Researcher: The target is small ribosomal subunit protein uS10, or a portion of it: MPKSPLKTKEKEKEKEAEEKQRLRIRVRAYDHKILDSSVKQIVDTALRYGSEIHGPVPLPTEIKKYTVNRSSFVHKNAREQFEMRVHRRLIDILNPTAKVVEAMTNLNLPAGVDIEIKM

The starting design is a 73-residue minibinder: GEEEVRRFLYSYPGIKKEIYEMIQDEEEYRRESRAIMLEEGYGEEFTDILLDVIMEAAEIYKKMKEREEEENQ

How does it sit?

Modeller: The structures and binding outcomes here are all computer predictions, not measurements. The binder lays its helices against the target's strands and a proline-rich loop. In helix 1, Phe8 rests on target His54, Val57 and Leu90. Binder Tyr42, Phe46 and Leu50 gather around target Pro58, while binder Ile19, Met22 and Ile54 meet target Pro60. Glutamates in helices 2 and 3 pair with target Arg26, Lys65, Arg85, Arg88 and Arg89.

Researcher: What happens on swapping the binder's isoleucine 36 to methionine?

Modeller: Ile36, in helix 3, lies against target Ile63 and Arg85. The modelled interaction gets weaker, so the start remains the working design. No reliable pose emerges, but flexible methionine may fill this spot less snugly than branched isoleucine.

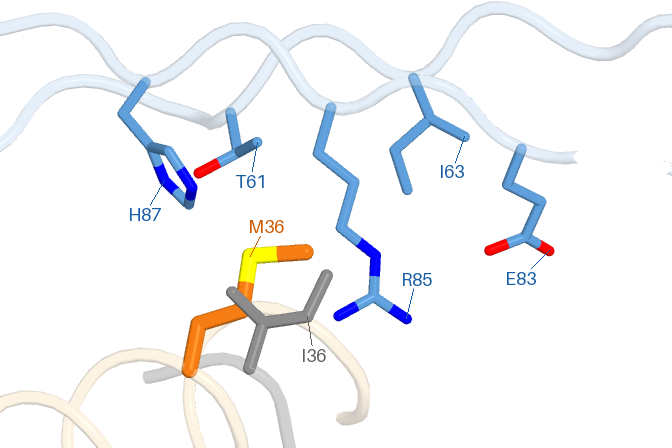
Isoleucine 36 to methionine near target Ile63 and Arg85, with the old side chain gray, the new one orange and target residues blue. The close-ups each come from a single predicted structure, whose polar contacts are dashed; the description keeps to bonds found in a majority of the models.

Researcher: And glutamate 32 to glutamine, with tyrosine 42 to aspartate?

Modeller: Glu32 in helix 3 pairs with target Lys65, close to the like-charged Glu83. Tyr42, in a loop, touches target Pro58 and hydrogen-bonds to Arg89. This variant has a far weaker predicted interaction and cannot be placed with confidence. Losing a salt bridge and an aromatic contact could outweigh any relief from repulsion.

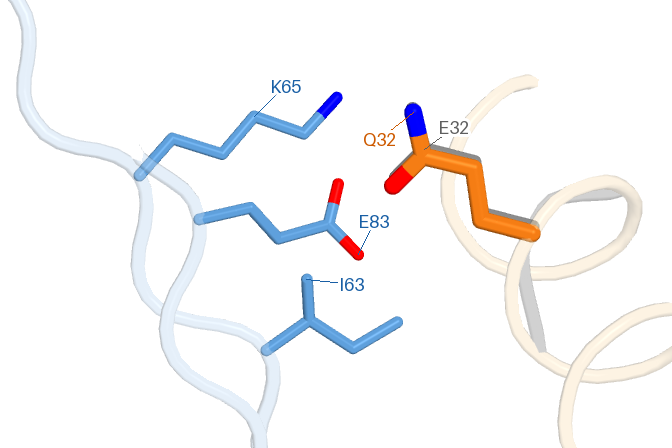
Glutamate 32 to glutamine, overlaid on the earlier pose beside target Lys65 and Glu83.

Researcher: What about tyrosine 12 to valine and methionine 22 to isoleucine?

Modeller: Loop residue Tyr12 touches target Arg24, Arg26 and Leu90, hydrogen-bonding to Arg26. Met22 in helix 2 meets target Pro60 and Glu62. The modelled interaction gets stronger, and both swaps enter the working design. Val12 keeps target Leu90, and Ile22 keeps target Glu62. These reduced contacts don't explain the gain, and neither swap can be credited alone.

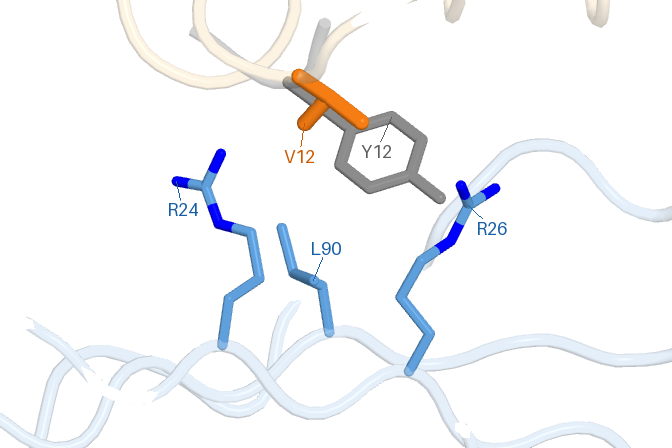
Tyrosine 12 to valine beside target Arg24, Arg26 and Leu90.

Researcher: Suppose lysine 16 goes to tyrosine and isoleucine 22 to methionine.

Modeller: Both lie in helix 2, where Lys16 has no lasting target contact and Ile22 touches target Glu62. Predicted binding weakens sharply, leaving no dependable pose. Isoleucine may be preferable at 22, but the starting design docks with methionine, so the new tyrosine could also be responsible.

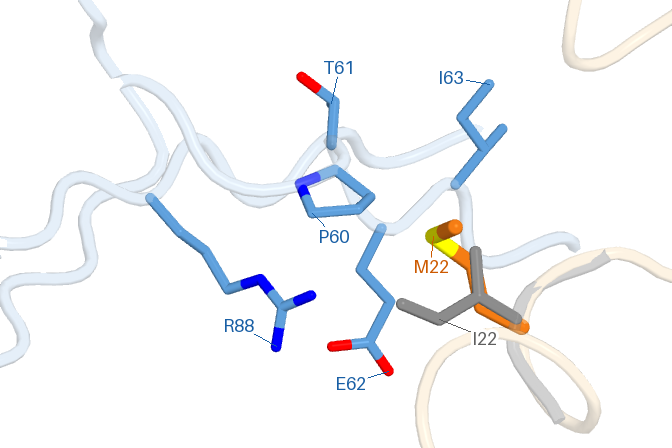
Isoleucine 22 to methionine, overlaid on the earlier pose near target Pro60 and Glu62.

Researcher: How about isoleucine 22 to glutamate alone?

Modeller: That replaces the side chain resting against target Glu62. The modelled interaction becomes much weaker. The placement is uncertain, though putting a negative charge beside another plausibly causes repulsion.

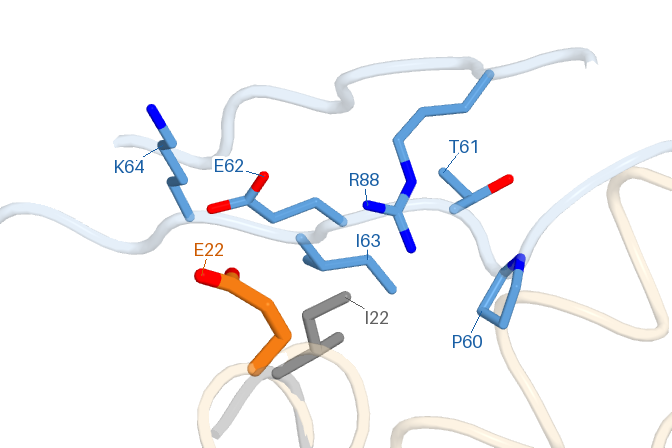
Isoleucine 22 to glutamate, overlaid on the earlier pose near target Pro60, Glu62 and Arg88.

Researcher: And isoleucine 36 to glutamate?

Modeller: Ile36 contacts target Ile63 and Arg85. Computed binding is far weaker, with no trustworthy pose. Glutamate might seem a partner for arginine, but this site probably needs nonpolar surface against the target's isoleucine and the arginine's hydrocarbon stem.

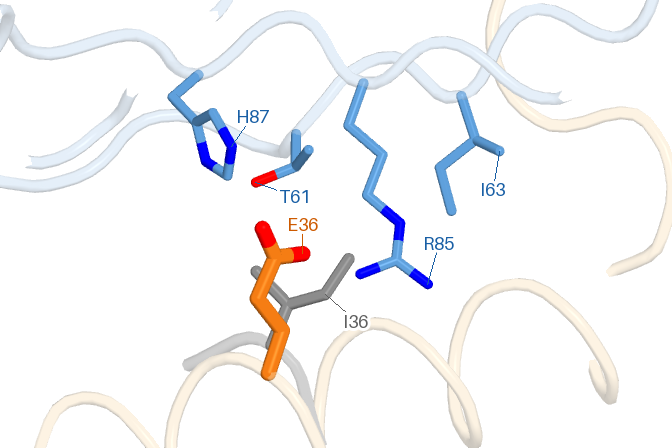
Isoleucine 36 to glutamate, overlaid on the earlier pose by target Ile63 and Arg85.

Researcher: What do leucine 9 to glycine and phenylalanine 46 to leucine do?

Modeller: Leu9 in helix 1 grazes target Leu59, and Phe46 in helix 4 leans on target Pro58. Together the swaps greatly weaken the modelled interaction. The binder sits differently, with Gly9 making backbone hydrogen bonds to target Thr61 and Leu46 finding no regular partner. Glycine may loosen the helix, while leucine offers proline less surface than a ring does.

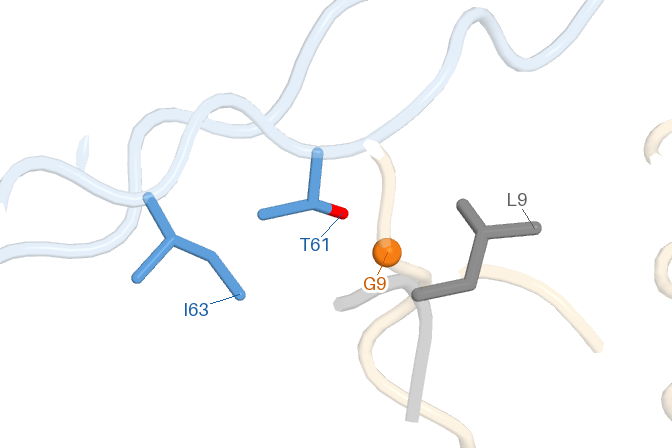
Leucine 9 to glycine near target Thr61 and Ile63, with the old binder overlaid on the new pose.

Researcher: What about isoleucine 23 to valine with methionine 55 to glutamate?

Modeller: Neither Ile23 in helix 2 nor Met55 in helix 4 consistently touches the target. The predicted interaction strengthens, and the working design takes both swaps. The new residues also stay off the target, although binder Phe8 gains contact with target Asp92. An indirect adjustment of helix packing is possible, but the contacts leave the cause open.

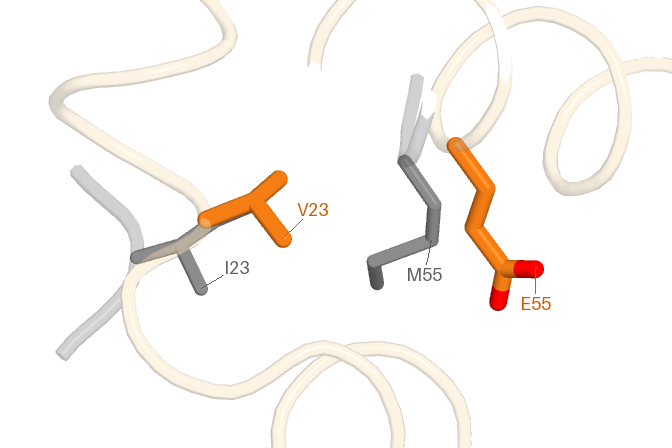
Isoleucine 23 to valine and methionine 55 to glutamate, with no target residue near enough to draw.

Researcher: And serine 11 to glutamine, plus tyrosine 29 to phenylalanine?

Modeller: Ser11 in helix 1 hydrogen-bonds to target Arg24. Tyr29 in helix 3 bonds to the backbone of target Thr61 and touches Ile63. A much weaker modelled interaction results. Gln11 now meets target Lys13 and Arg22, and Phe29 meets target Pro60. Other contacts rearrange, and binder Glu28 loses its salt bridge to target Lys65. Either missing hydroxyl may have helped align the binder.

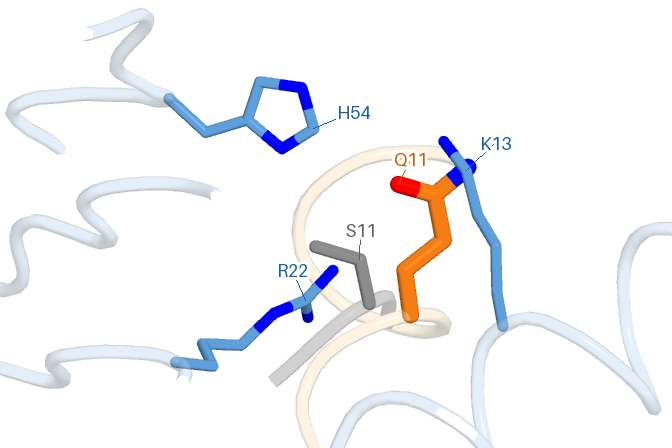
Serine 11 to glutamine near target Lys13 and Arg22, with the old binder overlaid on the new pose.

Researcher: What comes of glutamate 28 to lysine?

Modeller: Glu28 in helix 3 pairs with target Lys65. Predicted binding gets far weaker, and the pose is unresolved. Reversing the charge probably turns that attraction into repulsion.

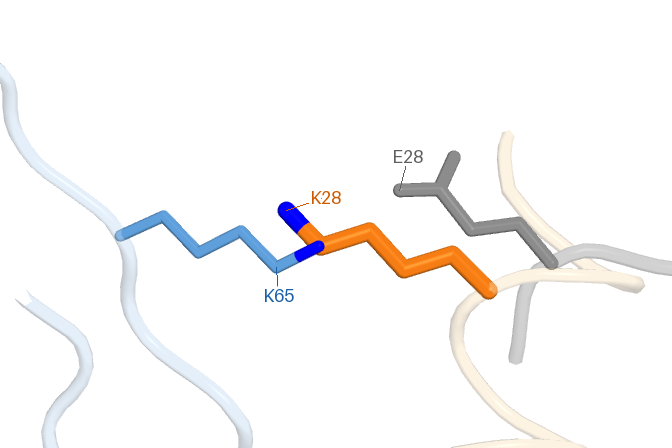
Glutamate 28 to lysine, overlaid on the earlier pose beside target Lys65.

Researcher: How does isoleucine 36 to alanine fare?

Modeller: This is again the residue lying against target Ile63 and Arg85. The modelled interaction weakens greatly, without a convincing pose. Alanine is probably too small to reach them. Taken with methionine and glutamate, it suggests that size, shape and nonpolar character all matter here.

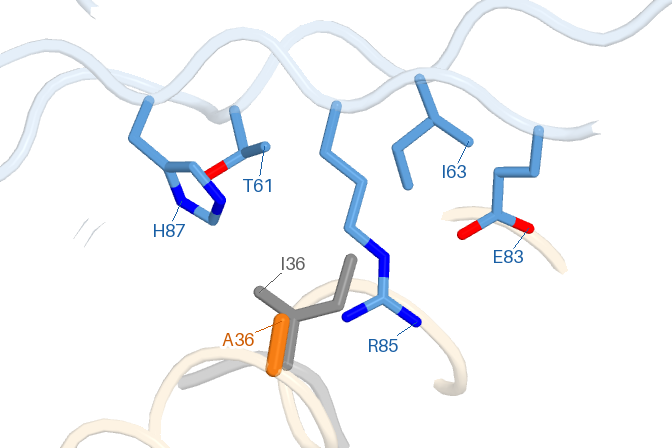
Isoleucine 36 to alanine, overlaid on the earlier pose near target Ile63 and Arg85.

Researcher: Take valine 12 to glutamine with methionine 37 to tryptophan.

Modeller: In the working design, Val12 touches target Arg24 and Leu90, while Met37 in helix 3 just brushes target Pro58. The computed interaction is much weaker. Gln12 keeps target Leu90 and hydrogen-bonds to Asp92, and Trp37 covers target Pro58, Leu59 and Pro60. Further contacts appear, but binder Glu39 loses its salt bridge with target Arg85. The bulky ring might displace helix 3; added contacts need not mean a better fit.

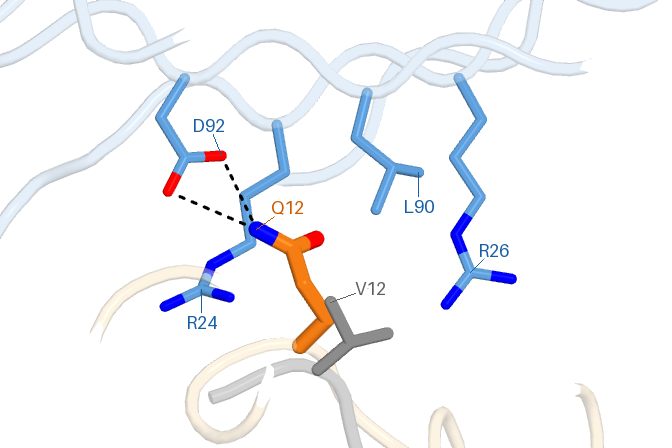
Valine 12 to glutamine among target Arg24, Arg26, Leu90 and Asp92.

Researcher: And phenylalanine 8 to leucine?

Modeller: Phe8 spans target His54, Val57, Leu90 and Asp92. With this swap, modelled binding gets far weaker. Leu8 retains only target Val57, suggesting that the patch needs the breadth of the ring as well as its nonpolar character.

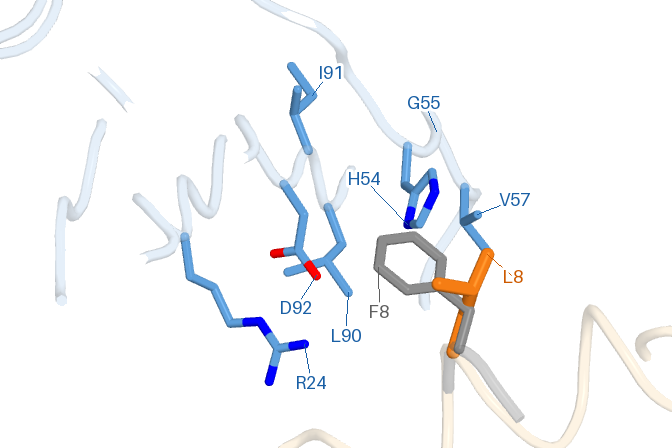
Phenylalanine 8 to leucine near target His54, Val57, Leu90 and Asp92.

Researcher: What about tyrosine 29 to tryptophan and isoleucine 54 to leucine?

Modeller: Tyr29 bonds to the target's Thr61 backbone and rests on Ile63, while Ile54 in helix 4 meets target Pro60. The predicted interaction weakens sharply, and no clear placement emerges. Tryptophan is larger and lacks the hydroxyl, and leucine branches differently, so either could disturb the fit.

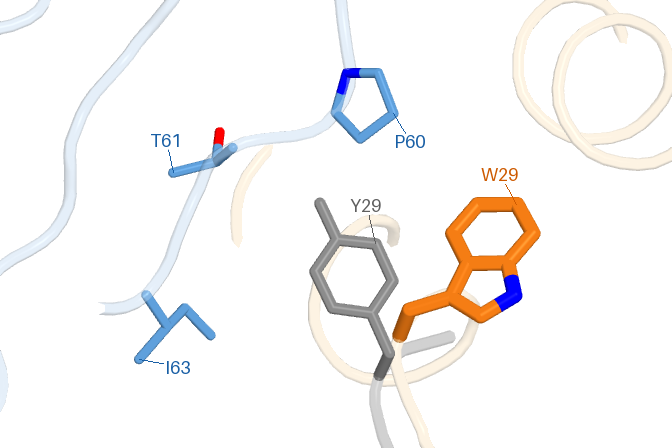
Tyrosine 29 to tryptophan near target Pro60, Thr61 and Ile63.

Researcher: And isoleucine 22 to lysine with leucine 50 to phenylalanine?

Modeller: Ile22 touches target Glu62, and Leu50 in helix 4 touches target Pro58. This pair makes the modelled interaction much weaker. In an altered pose, Lys22 meets target Pro56 instead of pairing with Glu62, and Phe50 covers target Pro58 and Pro60. The original arrangement may not accommodate the new charge or the extra bulk.

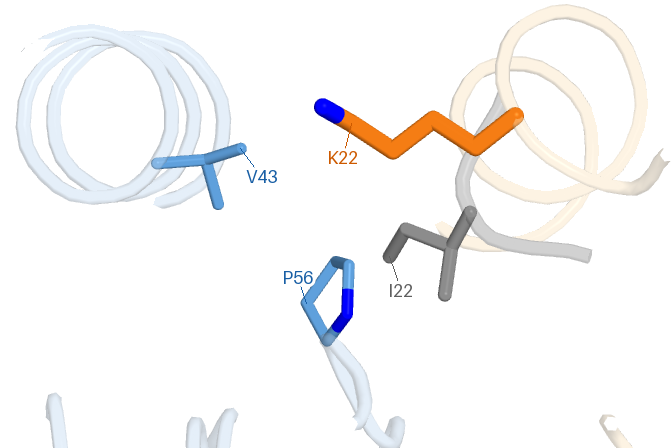
Isoleucine 22 to lysine near target Val43 and Pro56, with the old binder overlaid on the new pose.

Researcher: What happens with isoleucine 22 to tyrosine and tyrosine 42 to valine?

Modeller: Ile22 sits against target Glu62, while Tyr42 engages target Pro58 and Arg89. Predicted binding is far weaker. The binder relocates, with Tyr22 touching target Val43 and Leu47 and hydrogen-bonding to Asp44, and Val42 touching target Pro60. Crowding at 22 or losing the ring and hydroxyl at 42 could be the cause.

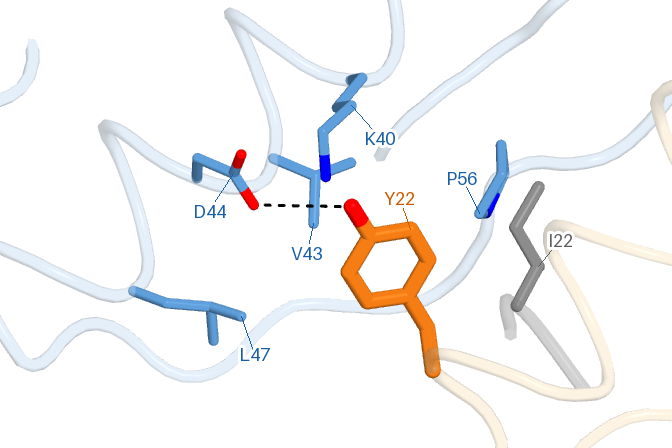
Isoleucine 22 to tyrosine near target Val43, Asp44 and Leu47, with the old binder overlaid on the new pose.

Researcher: How about leucine 50 to isoleucine?

Modeller: Leu50 rests on target Pro58. The modelled interaction gets stronger, so this swap joins the working design. Ile50 keeps that contact, and binder Glu40 now also nestles against target His87. Branching nearer the backbone may subtly improve how the helices settle.

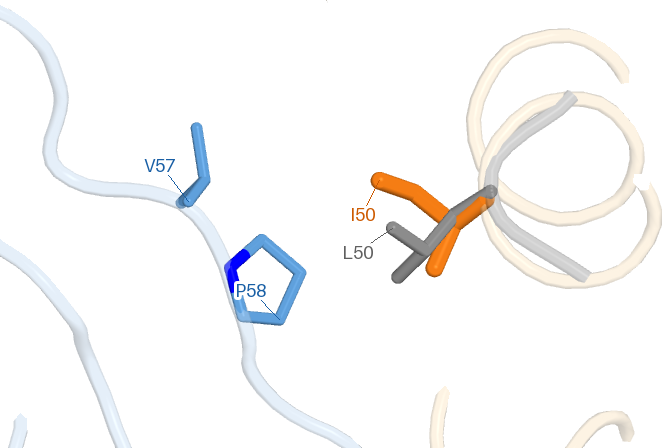
Leucine 50 to isoleucine beside target Val57 and Pro58.

Researcher: Which design comes out best overall?

Modeller: It is this one: GEEEVRRFLYSVPGIKKEIYEIVQDEEEYRRESRAIMLEEGYGEEFTDIILDVIEEAAEIYKKMKEREEEENQ

It carries tyrosine 12 to valine, methionine 22 to isoleucine, isoleucine 23 to valine, leucine 50 to isoleucine and methionine 55 to glutamate. Its modelled interaction is far stronger than the starting design's, and its interface is predicted with confidence.

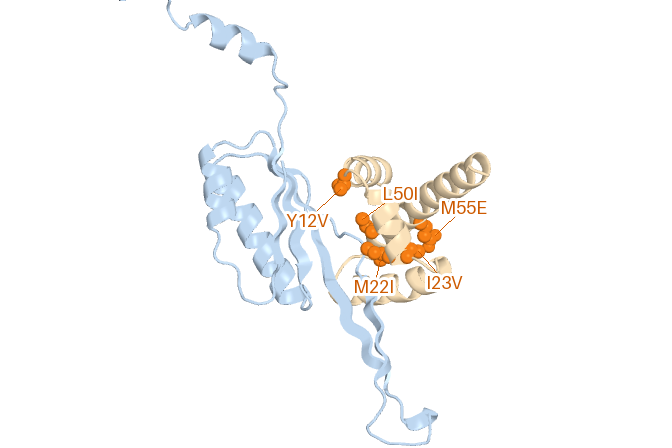
The whole final complex, with the target pale blue, the binder pale orange and side chains changed from the start as orange spheres.

Researcher: What does this target want from a binder?

Modeller: The predictions favor closely fitted nonpolar contacts. Single swaps support an aromatic ring at binder position 8, over target His54, Val57 and Leu90, and isoleucines at 36, against target Ile63 and Arg85, and at 50, against target Pro58. Binder Ile19, Ile22, Phe46 and Ile54 add cover over the proline-rich loop. Paired swaps point less certainly to compact side chains at binder 12 and 22 and hydrogen-bonding tyrosines at 29 and 42.

Around these, the predictions favor acidic residues facing the target's arginines and lysine. The binder supplies glutamates at 18, 28, 32, 39 and 40, though only 28 is tested alone. They argue against reversing that charge, putting glutamate at binder 22 or 36, or shrinking the side chains at 8 or 36.